# Designing a minibinder against a Rieske 2Fe-2S domain-containing protein

The target is a Rieske 2Fe-2S domain-containing protein from a Chloroflexota bacterium.

Target sequence: MEVTNVSARVGGSNDVKEGHMRVFDVAGTNVNVANANGHLYGFDDTCTHMGCSLANGRLTGTVVTCACHGSQFDVTSGAVLRGPAERPVRSRTVQVKGDDLFIDA

Starting binder sequence: MMSIEELADFFIEKLLEADDPDEARRKMRSIEENIEIAAEDYSPEEIEYLRRAIRRAFRIYLEELQ

Folding the sequences together gives this model.
């Protein structure tokens, strides 16, 4: 079955605790959802430097630090805050609908 | 740049955030892939230490989750 809409249910609305990140598979892509200061932000989990998982990194406020080489990204926008990464990660819209968590593909 | 001991502690801390065995296995696989990428900045001996430390922690934690 082929799904072409832009939103997929990936889990429960409480699956990502404050200060934590969790990776969801959205149509074959690993999407990181970070709970920063009580707000959920979605972004592609692959660091744009060399492909390390950002979920294995450190979340400090709204800044994720990649464990591999220390690139930093703003989870609210996907923007690079510190290299060696040079390109942003793609942001993904995350929505809570009732008890369910949805991520746009 | 983290020392290899700090990196090991950090990866182990992230591993211990898993709530169930399947999540722990997914995290372990992801961490192992990250180690391959990070290896360019560390010596082979440091990478071997890192792998051994994390694999030991994974085995122990997986038993605790079951």
């Amino acid at each position: 079955m082929e799904v072409t809409n832009v939103s997929a249910r990936v889990g429960g609305s409480n699956d990502v605790k404050e200060g934590h990140m969790r990776v969801f598979d959205v149509a074959g892509t690993n999407v990181n959802v970070a709970n920063a200061n009580g707000h959920l932000y979605g972004f592609d989990d692959t660091c744009t430097h060399m492909g390390c998982s950002l979920a294995n990194g450190r979340l400090t406020g709204t800044v994720v630090t990649c464990a591999c080489h220390g690139s930093q990204f703003d989870v609210t926008s996907g923007a690079v805050l510190r290299g060696p990464a040079e390109r942003p990660v793609r942001s993904r819209t995350v929505q809570v609908k009732g008890d369910d968590l949805f991520i746009d593909a | 740049m983290m020392s290899i001991e700090e990196l090991a502690d950090f990866f182990i801390e992230k591993l211990l955030e898993a709530d169930d065995p399947d999540e722990a296995r997914r995290k372990m696989r992801s961490i192992e892939e990250n180690i391959e990428i990070a290896a360019e900045d560390y010596s082979p001996e440091e990478i071997e230490y890192l792998r051994r430390a994390i694999r030991r922690a994974f085995r122990i934690y997986l038993e605790e989750l079951q």

All structures here are computed, so every effect on binding is a prediction rather than a measurement.

## Trial 1: F10P, E17F, D19N and E23R

In the binder's first helix, F10 rests against target N56, G57, R58 and A67, and E17 grazes target H20. Binder D19, in a loop, has no steady contact, while E23 in the second helix forms a salt bridge with target R22. Do these four mutations leave binding unchanged?

No, predicted binding goes down, and the variant has no reliable placement on the target. Proline may disrupt the helix, and arginine may repel target R22, but neither is tested alone. The starting design remains the parent, the best design so far.

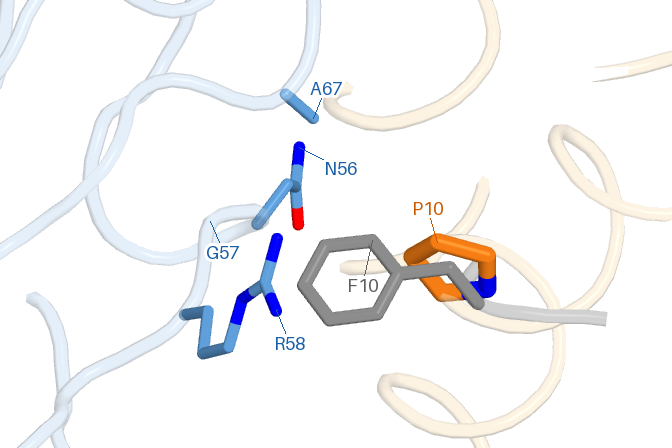
F10P is overlaid on the parent's pose, with the old side chain gray, the new one orange, and target N56, G57, R58 and A67 blue. Throughout, dashed lines are the polar contacts of just the one model drawn; the text goes by what most predictions agree on, which may be fewer bonds.

## Trial 2: F10Y, K14F, I37W and D41G

Along the helix from binder F10, K14 touches target N56 and hydrogen-bonds to the backbone of G57. In the binder's second helix, I37 meets target M50 and C52, and D41 hydrogen-bonds to target H69. Do these mutations make the association less stable?

Yes, it is predicted to be less stable, and no clear binding mode emerges. Larger aromatic groups may crowd the interface, while glycine removes a hydrogen-bonding side chain and can loosen a helix. The parent stays.

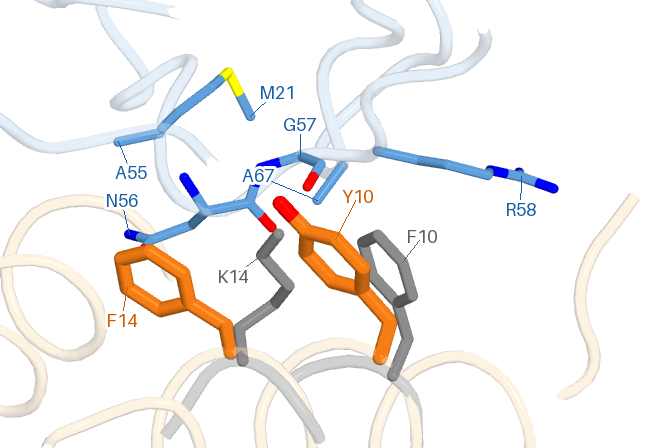
F10Y and K14F are overlaid on the parent's pose near target N56, G57, R58 and A67.

## Trial 3: M2P, D9E, F10M and K14T

Binder M2, in the N-terminal loop, only brushes target A67, and D9 in the first helix has no steady partner. Binder F10 and K14 both contact target N56 and G57. Would you rate this set as positive, negative or null for affinity?

Strongly positive, by prediction, and it becomes the parent. Binder P2 lies against target C68 and H69, M10 keeps target R58 and A67, and E9 grazes R58. Binder T14 touches target N56 and hydrogen-bonds to the backbone of A55 and N56.

Elsewhere, binder L7, E13 and E17 engage target A67, R58 and H20, respectively, while binder A38 and E40 lose their holds on target C68 and H69. Less bulk at positions 10 and 14 may let the first helix settle better, though no single mutation can take the credit.

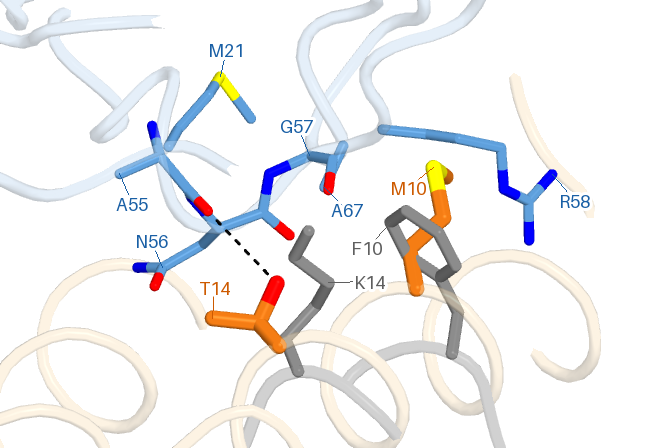
F10M and K14T are shown with target A55, N56, G57, R58 and A67.

## Trial 4: M10Q, F11T, E13W and I31N

Binder M10 and F11 share target A67, also reaching R58 and N56, respectively. Binder E13 pairs with target R58, and I31 in the second helix skims target N56. In terms of binding, is this variant an improvement or a regression?

A large predicted regression, with no dependable docking, so it is dropped. Polar replacements for hydrophobic residues may weaken both the interface and the packing between the binder's helices, and tryptophan cannot keep the salt bridge.

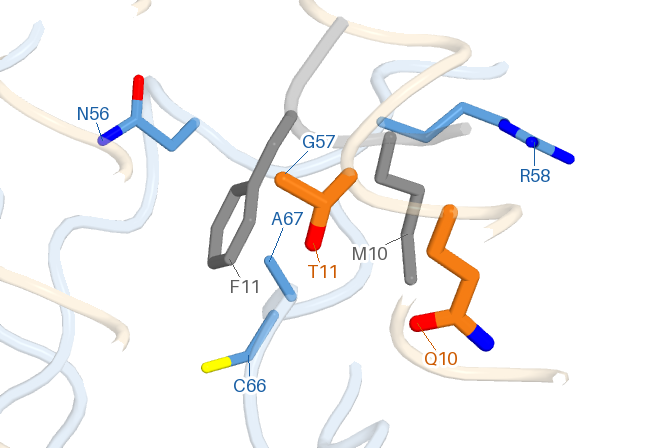
M10Q and F11T are shown with target N56, R58 and A67.

## Trial 5: N34D

Binder N34, in the second helix, sits against target C52 and C68 and hydrogen-bonds to N56 and the backbone of S53. Is there any binding benefit from N34D?

Yes, a predicted benefit, and D34 is carried forward. Its contacts are the same, so they do not explain the gain. One possibility is that the charged carboxylate accepts stronger hydrogen bonds than the similarly shaped amide.

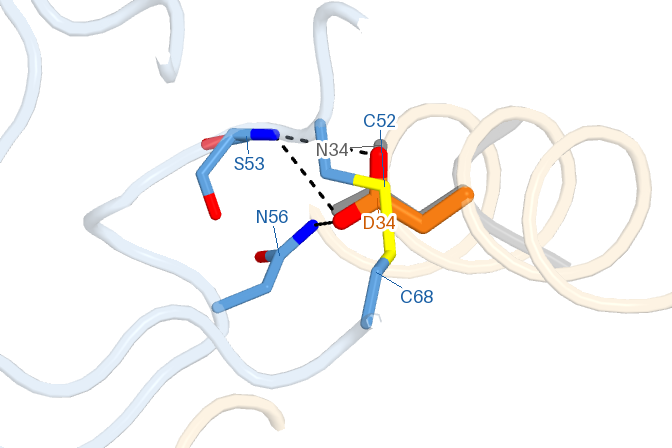
N34D is shown with target C52, S53, N56 and C68.

## Trial 6: E17N

Binder E17, late in the first helix, touches and hydrogen-bonds to target H20. Does E17N leave binding unchanged?

Yes, predicted binding is essentially unchanged, and the parent keeps E17. Asparagine makes the same contacts, suggesting that they do not need a negative charge.

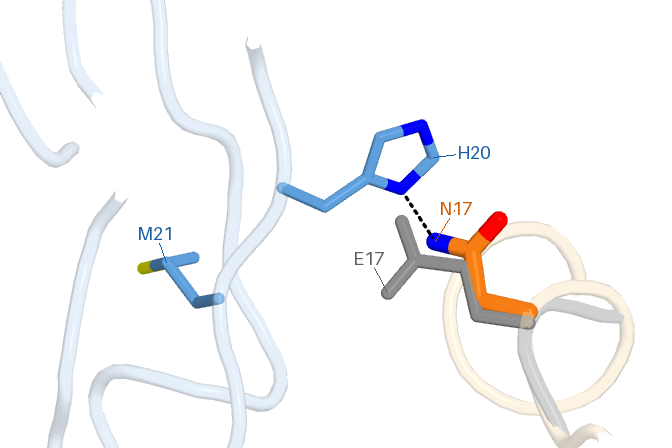
E17N is shown with target H20 and M21.

## Trial 7: E13Q, T14I, E23L and Y42F

Binder E13 and E23 form salt bridges with target R58 and R22. Binder T14 bonds to the target backbone at A55 and N56, and the binder's loop residue Y42 grazes target C68. Do these mutations make the association less stable?

Yes, modelled stability falls, and the parent stays. Both salt bridges go, F42 has no steady contact, and I14 touches target N56 without the hydrogen bonds. Binder P2, E17 and D19 also lose interactions with target H69, H20 and R22, respectively. The combined loss of polar contacts is a plausible cause.

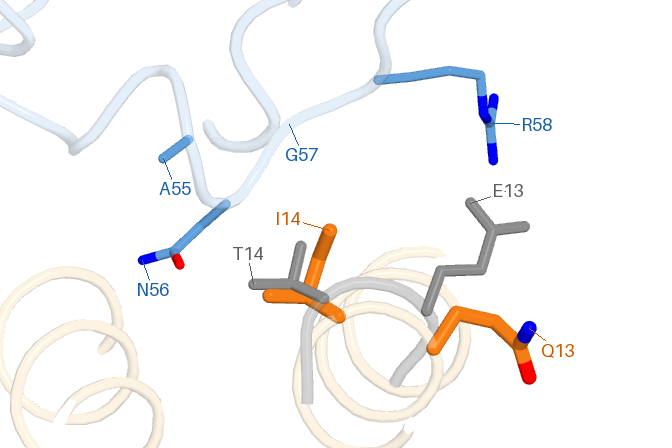
T14I and E13Q are shown with target A55, N56, G57 and R58.

## Trial 8: E9D, M10L, T14M and D34K

In the parent, E9 pairs with target R58, and M10 touches target G57, R58 and A67. Binder T14 and D34 supply hydrogen bonds around target S53, A55 and N56. Is this set positive, negative or null for affinity?

Most likely strongly negative: the prediction finds no convincing complex, and the set is discarded. Lysine at position 34 is a suspect, since it puts a long, positive side chain where a short, negative one is favored. The other mutations, including the loss of the T14 hydroxyl, may contribute.

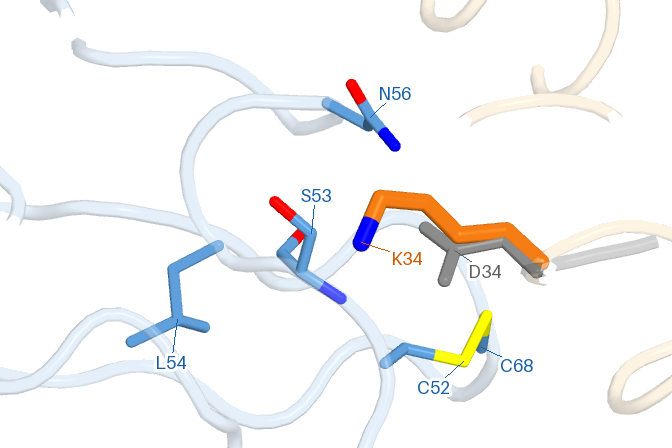
D34K is overlaid on the parent's pose beside target C52, S53, N56 and C68.

## Trial 9: L7V and A38I

Binder L7, in the first helix, rests on target A67, while A38 in the second scarcely reaches target C68. For binding, is this variant an improvement or a regression?

A predicted improvement, and it becomes the parent. Binder I38 now sits against target C68, while V7 keeps only slight contact with A67. Binder K27 gains hydrogen bonds to target N56 and the A55 backbone, and the binder's S30 backbone bonds to N56. Binder T14 and E17 lose hydrogen bonds to the target's N56 backbone and H20, respectively. Isoleucine may fill space that alanine leaves open, though the two mutations are not separated.

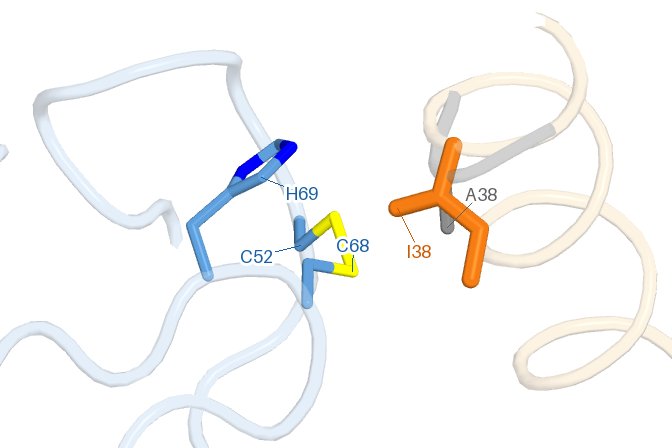
A38I is shown with target C52, C68 and H69.

## Trial 10: E9D, I31R, I37L and I38V

Binder E9 pairs with target R58, and I31 skims target N56. Binder I37 covers target M50 and C52, and I38 covers C68. With these mutations, would the binder hold on more firmly?

No, it is predicted to hold about as firmly, so the parent stays. Binder R31 hydrogen-bonds to target N56, L37 meets G51 and C52, and V38 keeps C68, while D9 loses the salt bridge. Binder T14 gains hydrogen bonds to the target backbone as K27 loses its bonds. These gains and losses may cancel.

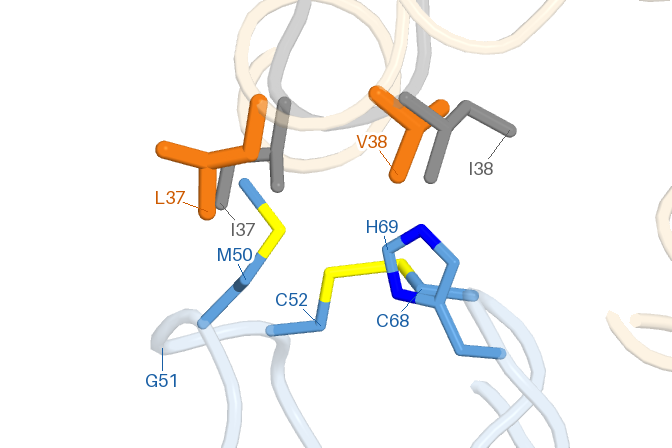
I37L and I38V are shown with target M50, G51, C52 and C68.

## Trial 11: D19L and Y42F

Both binder positions lie in loops, where D19 forms a salt bridge with target R22 and Y42 brushes target C68. Does this pair bring any binding benefit?

No benefit and no harm are predicted, and neither mutation is kept. Binder L19 only grazes target R22, F42 has no steady contact, and P2 loses target C68. The salt bridge seems dispensable, perhaps because binder E23 also pairs with R22.

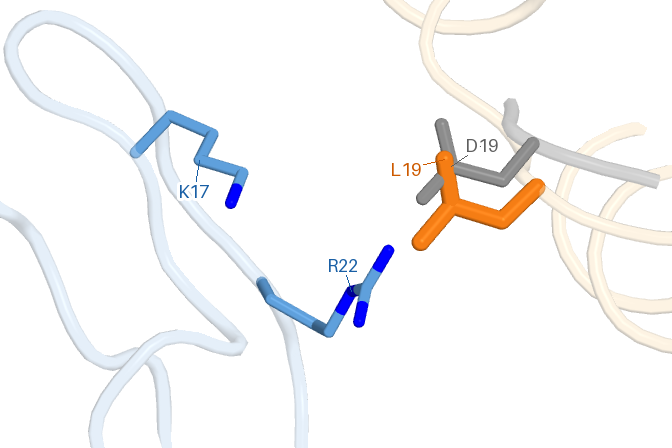
D19L is shown with target K17 and R22.

## Trial 12: E9T

Binder E9 reaches from the first helix to form a salt bridge with target R58. Does E9T leave binding unchanged?

Yes, computed binding is about the same, and the parent stays. Threonine hardly reaches R58, but binder E13 also pairs with that arginine and may be enough.

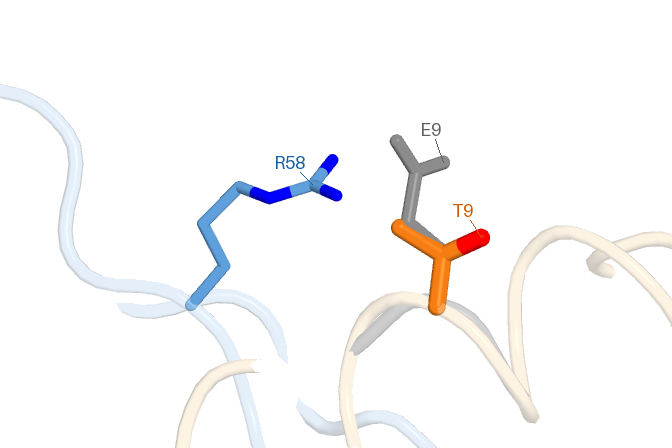
E9T is shown with target R58.

## Trial 13: V7I

Binder V7 makes only glancing contact with target A67. Does V7I make the association less stable?

No, predicted stability is about the same, and V7 is retained. Isoleucine brushes target A67 and C68, so its extra carbon probably buries too little surface to matter.

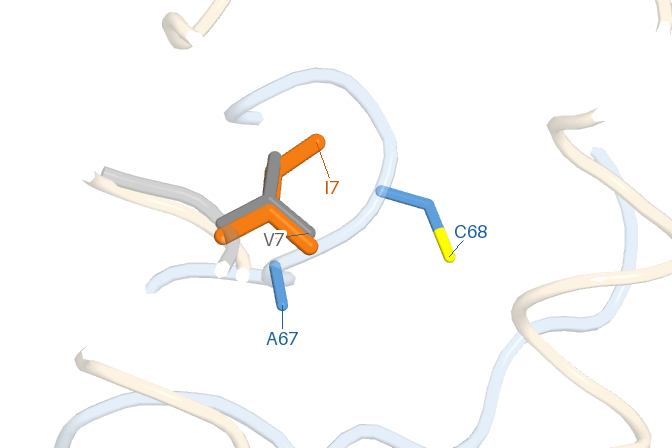
V7I is shown with target A67 and C68.

## Trial 14: E13D

Binder E13, a helical turn from E9, forms a salt bridge with target R58. Would you rate the shorter aspartate as positive, negative or null for affinity?

Null, most likely, according to the prediction, and the parent stays. The salt bridge survives, although binder P2 loses contact with target C68. The flexible arginine can probably accommodate either acid.

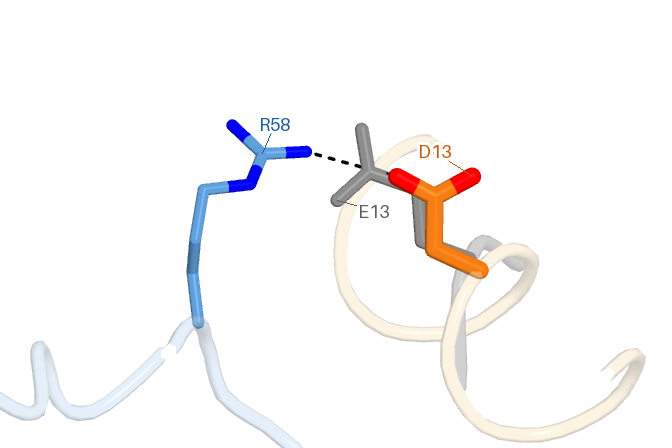
E13D is shown with target R58.

## Trial 15: E23S

Binder E23, early in the second helix, pairs with target R22. In terms of binding, is E23S an improvement or a regression?

Neither: it is predicted to perform on par and is not adopted. Serine makes no steady target contact. As in trial 11, one acid near target R22 seems expendable while the other remains.

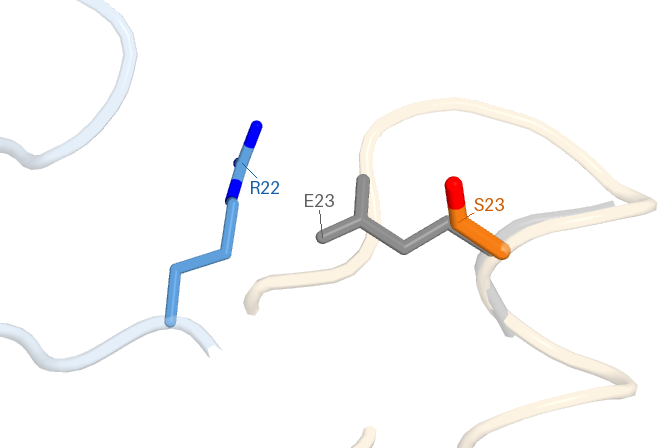
E23S is shown with target R22.

## Trial 16: V7Y and M10Y

Binder V7 grazes target A67, and M10 lies against target R58 and A67. With tyrosine at both positions, would the binder hold on more firmly?

No, far less firmly in the model, so the parent stays. Binder Y7 contacts target A67 and C68 and hydrogen-bonds to their backbone, but Y10 keeps only R58. Binder M1 loses target H69, and P2 loses both C68 and H69. The rings may displace the binder's N-terminus, costing more than the new hydrogen bonds return.

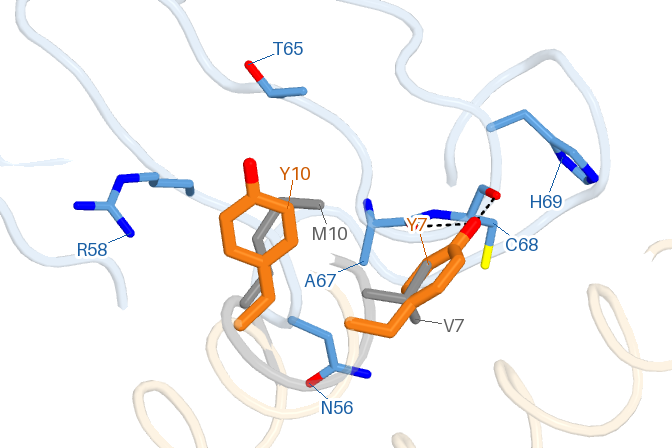
M10Y and V7Y are shown with target R58, A67, C68 and H69.

## Trial 17: E17Q and K27E

Binder E17 leans on target H20, while K27 in the second helix hydrogen-bonds to target N56 and the A55 backbone. Is there any binding benefit from this pair?

None. It is a large predicted liability, with no trustworthy bound arrangement, and the parent stays. Since an amide at position 17 is tolerated in trial 6, K27E is the likelier cause, though it is not isolated. Glutamate cannot replace lysine as a donor to a backbone carbonyl.

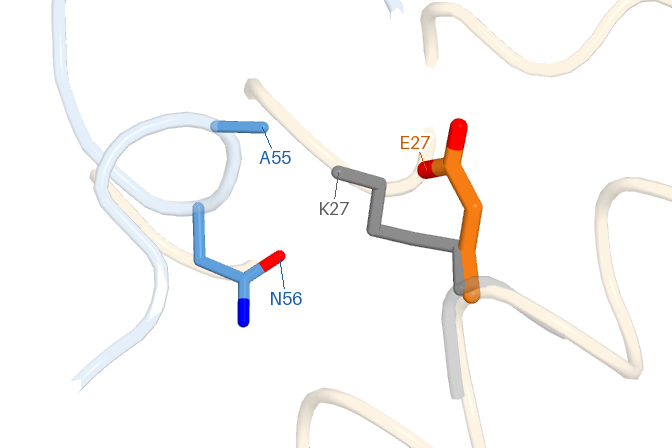
K27E is overlaid on the parent's pose near target A55 and N56.

## The final design and what the target wants

The best design is the parent from trial 9. It carries M2P, L7V, D9E, F10M, K14T, N34D and A38I, and is predicted to bind far better than the start, with a confidently modelled interface.

Final binder sequence: MPSIEEVAEMFIETLLEADDPDEARRKMRSIEEDIEIIAEDYSPEEIEYLRRAIRRAFRIYLEELQ

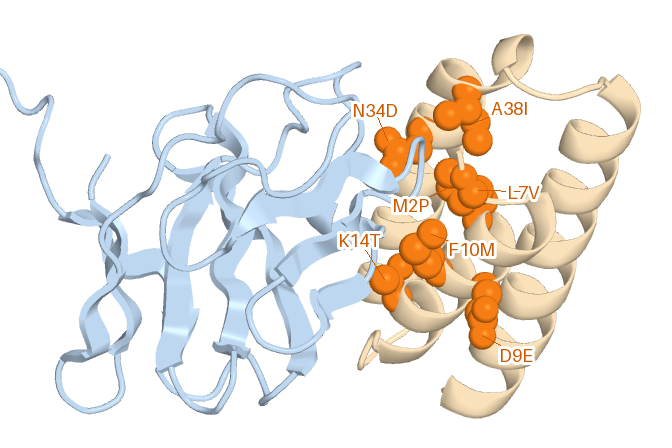
The final complex is shown with the target pale blue, the binder pale orange and the side chains that differ from the start as orange spheres.

The predictions favor polar partners for target S53, A55 and N56. Aspartate at binder position 34 has the clearest support, as the only gain from a lone mutation. Around it, the favored binder has small hydroxyl-bearing residues at 14 and 30 and a lysine donor at 27.

They also favor close nonpolar packing nearby: binder M10 and F11 over target A67, and branched aliphatic residues at 37 and 38 over target C52 and C68. Binder M1 and P2 lie against target H69, which also hydrogen-bonds to binder D41. Acids at binder positions 9 and 13 face target R58, and those at 19 and 23 face target R22, although 9, 19 and 23 can each lose their charge at little predicted cost.

The predictions disfavor variants with proline within the first helix, tyrosines at 7 and 10, polar residues at 10 and 11, larger hydrophobic residues at 14, or reversed charges at 27 and 34. Each of these warnings comes from mutations made in combination, so the share of any one remains an inference.